Researcher: The target is a ProQ/FINO family protein from an unclassified Ensifer, or possibly one domain of it.

Its sequence: MRDRPSPTRAFKGSSGQVLAREKDVSRGAAINELLTRRIAVLPANVGDPIQPFALGLWKEIRCLLKPELSVSTLRKATGCYVYSRGYQLAMAQPGSVRYDINGLPVETVSDNDRLSAQIIHARLRTGSTRKTP

The starting minibinder: QKISSEEMKRRLREFERELREFLEGNPDDAEELIEFIIRFHDLYRQFFMYVDDDDDEELDELFDSFLRSEIFDDLQRKAAKALN

Predicted complex (target, then binder):
């Protein structure tokens, strides 16, 4: 599984990690609370890196849903995290990497997806004052 | 506001049709290209936030397929070119 070039080599000269703030930790905890076990890709503490999800990771996360809870609840918690300013900023960084459910790097974020994240992050920053708590 | 799985599929399929027609014109206007990217991500956020049907894995597959599609790649690539 680890026979591809090391993602850490691609990131050696980059300080592009985005570190979790209180809100990012809270959003990650909201996902973990719904699962039969915690997943390492989510930030546990302030200062942990926000790690972009591998493509298709939703399916693996869904498999961990507590059997008494609904998929729509997990989908909403996941959407809140993925469409957060911190997550999109992490996606947007030069040299950003996608991580598997265990928090291990699996591939770089494509240039195309990085551009989209830049666009979405810019929108989230200007639109964040529209939503009332 | 709840959205049924069927309504979400309809919205995605209609978005894809509009995007296909738009891209056939070989567009190069950055604002229009970026708007389509924003519109897609609004749909995907709706899929996460407002769809409450637990039993429709086809919807998951439709979004995953679109994210990997040549049409979405073409949109993103044209947007990148237009911003240079």

What site does the binder cover?

Modeller: A mostly helical surface, including the target's basic K59, R62 and R75, aromatic Y83, hydrophobic L115, I119 and I120, and polar N112, D113 and S116. All structures and binding outcomes here are computed, not measured in a lab. Each variant is compared with the parent sequence, the best design so far.

Researcher: Binder loop residue D52 grazes target S72. Tell me whether D52S affects binding.

Modeller: It doesn't appear to in the prediction. Serine also just brushes S72, so the charge probably contributes little. D52 stays.

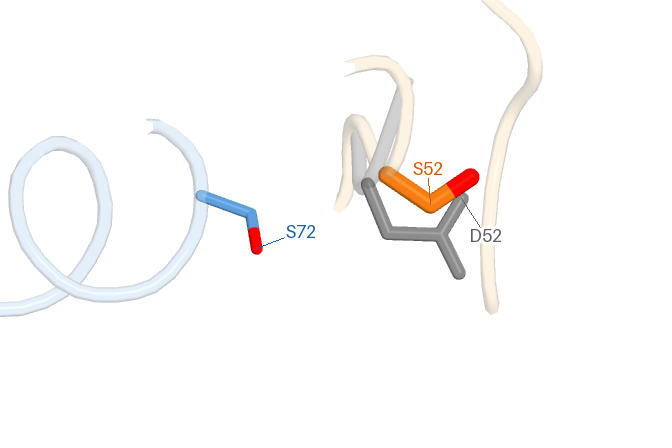
D52S beside target S72, with the old side chain gray, the new one orange and target residues blue. Dashes in these pictures mark polar contacts in a single prediction; some don't hold up in repeat predictions, and the text doesn't count them.

Researcher: L83, in binder helix 4, rests against target L115. Tell me plainly whether L83I helps or harms.

Modeller: Neither, really, as modelled. Isoleucine keeps that contact, suggesting either hydrophobic shape serves. L83 stays.

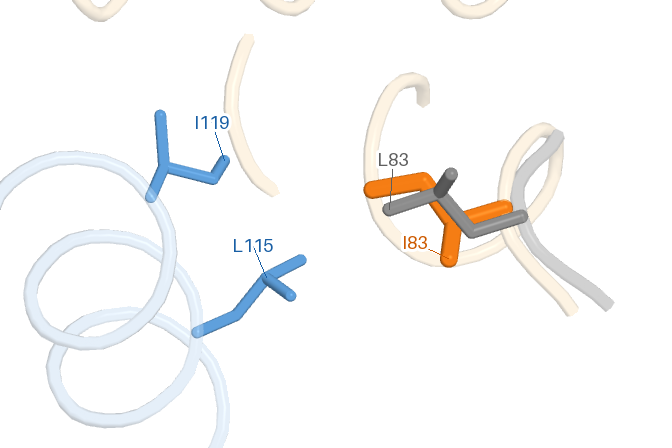
L83I with target L115 and I119.

Researcher: Binder loop residue D54 lies against target S70 and V71, hydrogen-bonds to the backbone of V71 and S72, and bonds to R62 through its own backbone. Does D54E give better affinity?

Modeller: No, predicted affinity is about equal, so D54 stays. Glutamate loses those contacts and only skims target R75, which suggests they are dispensable.

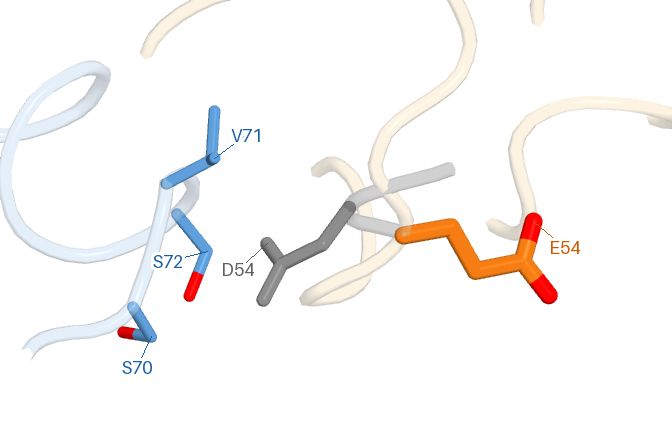
D54E with target S70, V71 and S72.

Researcher: R45, in binder helix 2, leans on target Y83. I need a binder at least as good as the parent sequence. Does R45Y clear that bar?

Modeller: Yes, and it is predicted to surpass it. Tyrosine also meets Y83, where an aromatic ring may fit better than a flexible, charged chain. R45Y is carried forward.

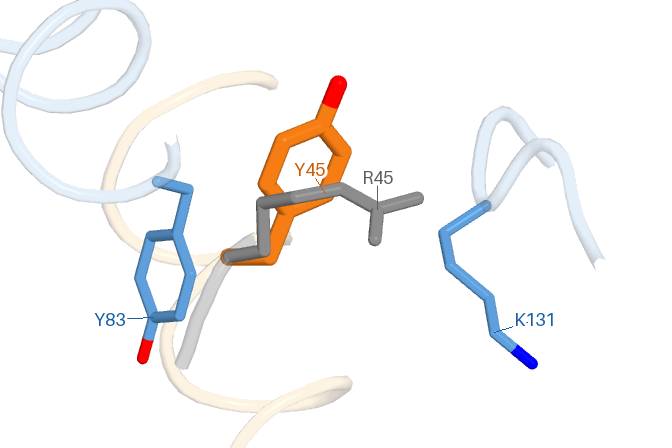
R45Y with target Y83 and K131.

Researcher: Neighbouring binder residue Y44 also touches target Y83. Tell me whether Y44F affects binding.

Modeller: It seems to: predicted binding weakens. Phenylalanine still touches Y83, so the contacts don't explain why losing the hydroxyl matters. Y44 stays.

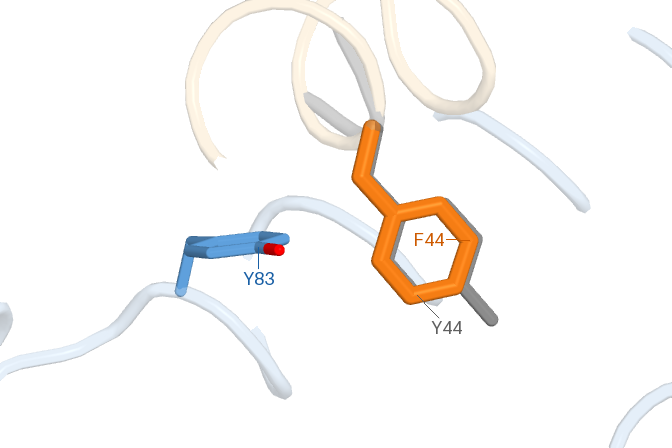
Y44F with target Y83.

Researcher: I34, in binder helix 2, sits against target I119. Does I34V help or harm?

Modeller: Neither, by the prediction. Valine still reaches I119, so one carbon fewer seems tolerable, and the backbone of binder D53 gains a hydrogen bond to target R75. I34 stays.

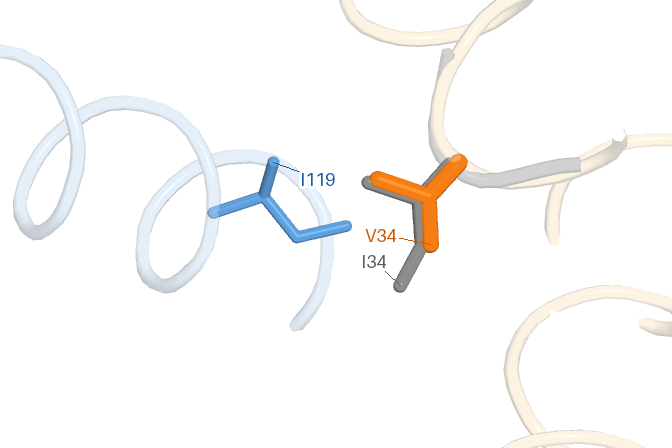
I34V with target I119.

Researcher: H41, in binder helix 2, hydrogen-bonds to target Y83 and nestles against it and I120. Does H41Y give better affinity?

Modeller: No, poorer predicted affinity. Tyrosine touches target Y83, S116 and I120, but the bond to Y83 now comes from its backbone. The smaller histidine probably places a polar atom where tyrosine cannot. H41 stays.

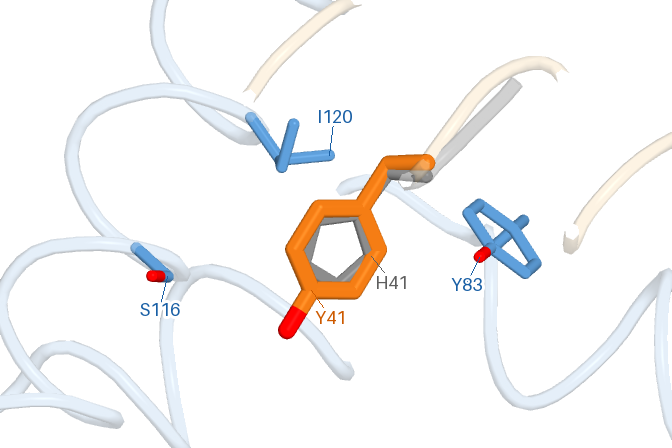
H41Y with target Y83, S116 and I120.

Researcher: Q76, in binder helix 4, touches target N112 and hydrogen-bonds to its backbone, as well as to D113 and S116. Is Q76R at least as good as the parent sequence?

Modeller: Yes, it is predicted to be better. Arginine keeps the N112 and S116 bonds and forms a salt bridge with D113, a charge pairing that plausibly helps. Among other shifts, binder H41 gains a hydrogen bond to target S116, while binder I37 loses touch with that serine. Q76R joins R45Y in the parent sequence.

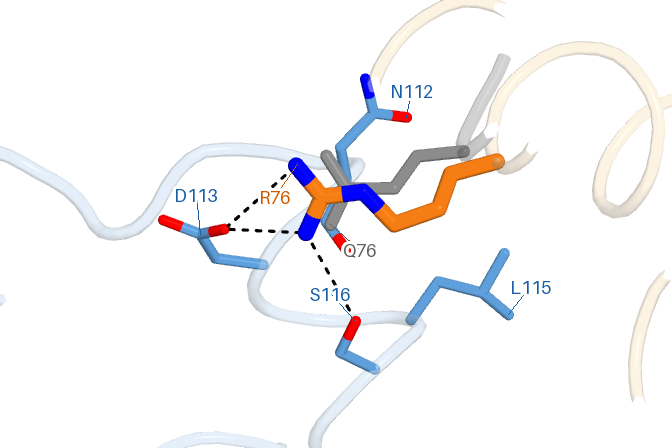
Q76R with target N112, D113, L115 and S116.

Researcher: In this parent sequence, D60 of binder helix 3 only brushes target W58 and K59. Tell me whether D60E affects binding.

Modeller: It doesn't appear to, as computed. The longer glutamate hydrogen-bonds to W58 and forms salt bridges with target R62 and R75, but binder D54 and D56 lose their links to R62. Gains and losses may cancel. D60 stays.

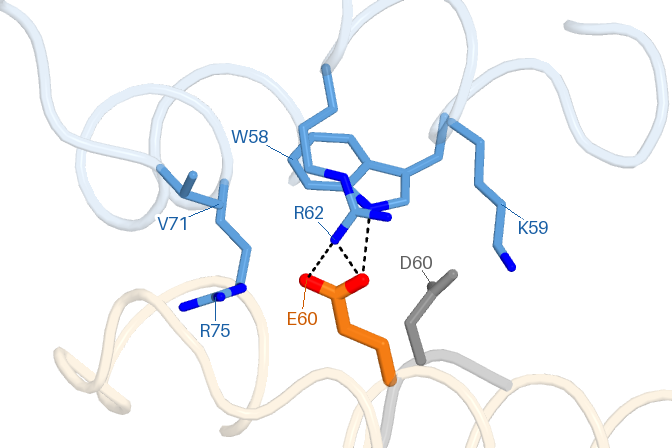
D60E with target W58, K59, R62, V71 and R75.

Researcher: E61, in binder helix 3, forms a salt bridge with target K59. Tell me plainly whether E61R helps or harms.

Modeller: Neither, really, in the prediction. Arginine finds no lasting partner, and binder D54 loses several contacts. The bridge seems to add little. E61 stays.

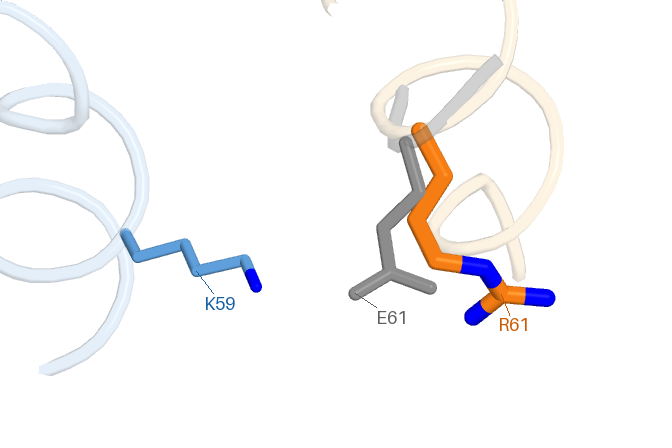
E61R with target K59.

Researcher: Does E61K, replacing that same partner of target K59, give better affinity?

Modeller: No, about equal predicted affinity. Lysine makes no stable contact either, and binder D56 loses its bridge to target R62 while binder E57 settles against that arginine. Charge reversal again seems tolerated, but isn't kept.

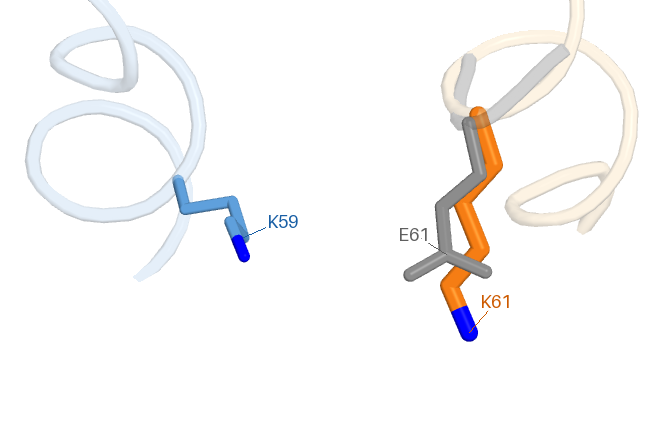
E61K with target K59.

Researcher: Binder R76 bonds to target D113, S116 and the N112 backbone. I need to match the parent sequence at least. Does R76K clear that bar?

Modeller: No, it is predicted to fall short. Lysine keeps the salt bridge and touches N112, but loses both hydrogen bonds, and binder D54 loses its bonds to target S72. Charge alone seems insufficient, probably because arginine's broad guanidinium group can serve several partners at once. R76 stays.

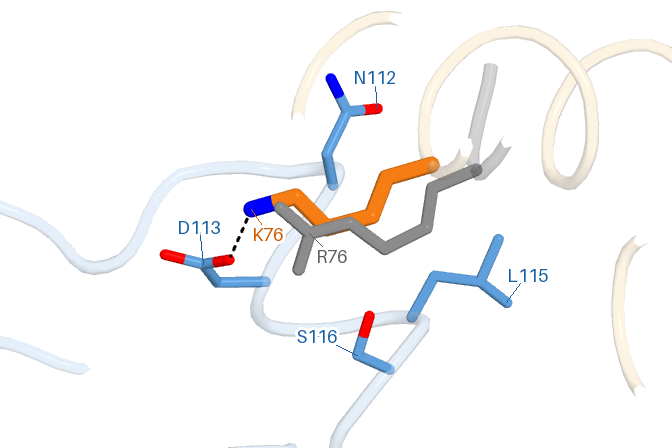
R76K with target N112, D113, L115 and S116.

Researcher: Back at binder E61, paired with target K59, tell me whether E61Y affects binding.

Modeller: It doesn't appear to in the model. Tyrosine holds no steady contact, while binder D60 gains a hydrogen bond to target W58. Position 61 looks permissive, and glutamate stays.

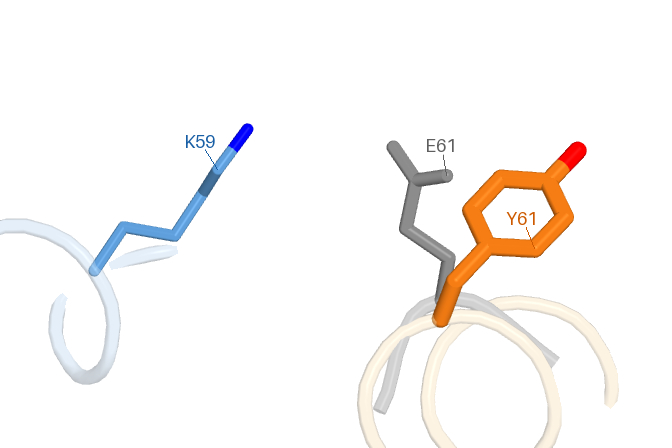
E61Y with target K59.

Researcher: F48, in binder helix 2, presses against target R75, G79 and Y83. Does F48W help or harm?

Modeller: Neither, as predicted. Tryptophan also reaches target W58, T78 and V82, and its backbone bonds to that of K76. However, binder F47 and V51 lose backbone bonds to target R75, which may offset the wider coverage. F48 stays.

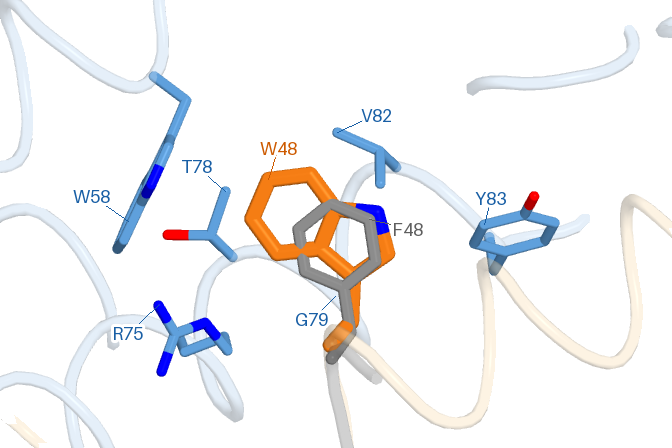
F48W with target W58, R75, T78, G79, V82 and Y83.

Researcher: The backbone of binder loop residue V51 hydrogen-bonds to target R75. Does V51A give better affinity?

Modeller: No, computed affinity is about equal. Alanine only skims target S72 and R75, but new contacts elsewhere, such as binder D60 with target W58, may compensate. V51 stays.

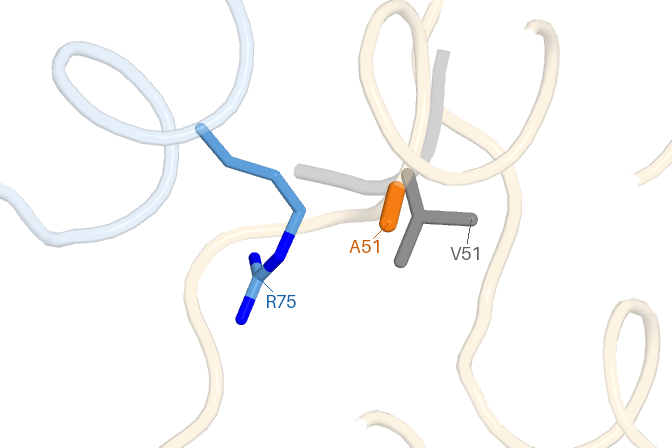
V51A with target R75.

Researcher: R68, in binder helix 3, lies against target L55. Is R68K at least as good as the parent sequence?

Modeller: No, it is predicted to fall far short. Lysine has no lasting target contact. Binder H41 loses its bond to target S116, and binder D60 replaces D56 at target R62 and R75. Arginine's longer reach and flat end may help seat the binder, though these contacts don't fully explain so large a drop. R68 stays.

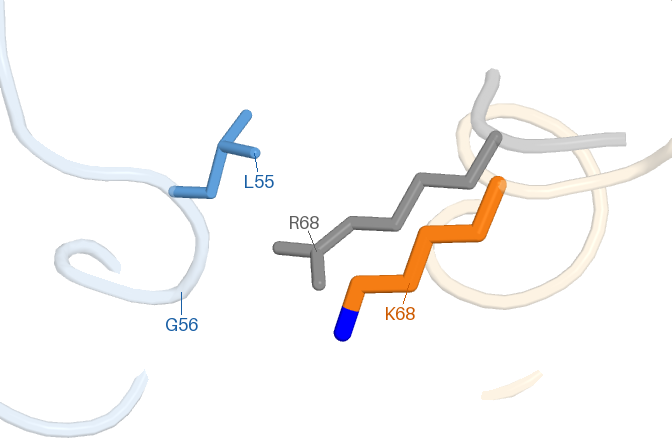
R68K with target L55 and G56.

Researcher: Which design is best overall?

Modeller: R45Y+Q76R. It is predicted to bind far better than the starting design, and its interface is modelled with confidence.

Its sequence: QKISSEEMKRRLREFERELREFLEGNPDDAEELIEFIIRFHDLYYQFFMYVDDDDDEELDELFDSFLRSEIFDDLRRKAAKALN

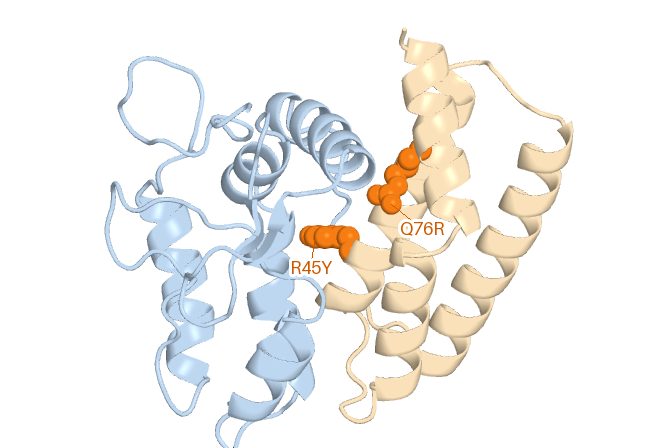
The final complex, with the target pale blue, the binder pale orange and the R45Y and Q76R side chains as orange spheres.

Researcher: What does this target want from a binder?

Modeller: Around target Y83, the predictions favor binder tyrosines at 44 and 45 and a hydrogen-bonding histidine at 41. They also favor arginine at binder 76, facing target N112, D113 and S116, and at binder 68, against target L55. Hydrophobic binder residues I34, I37 and I38 cover target I119, while binder F47, F48 and M49 line the target's helix from R75 to Y83. Of those six, only 34 and 48 are varied here, and each accepts a similar side chain.

The changes at binder 51, 52, 54, 60, 61 and 83 make little predicted difference, even when salt bridges come or go. What the predictions advise against is phenylalanine at 44, tyrosine at 41, and lysine in place of arginine at 76 or, above all, at 68.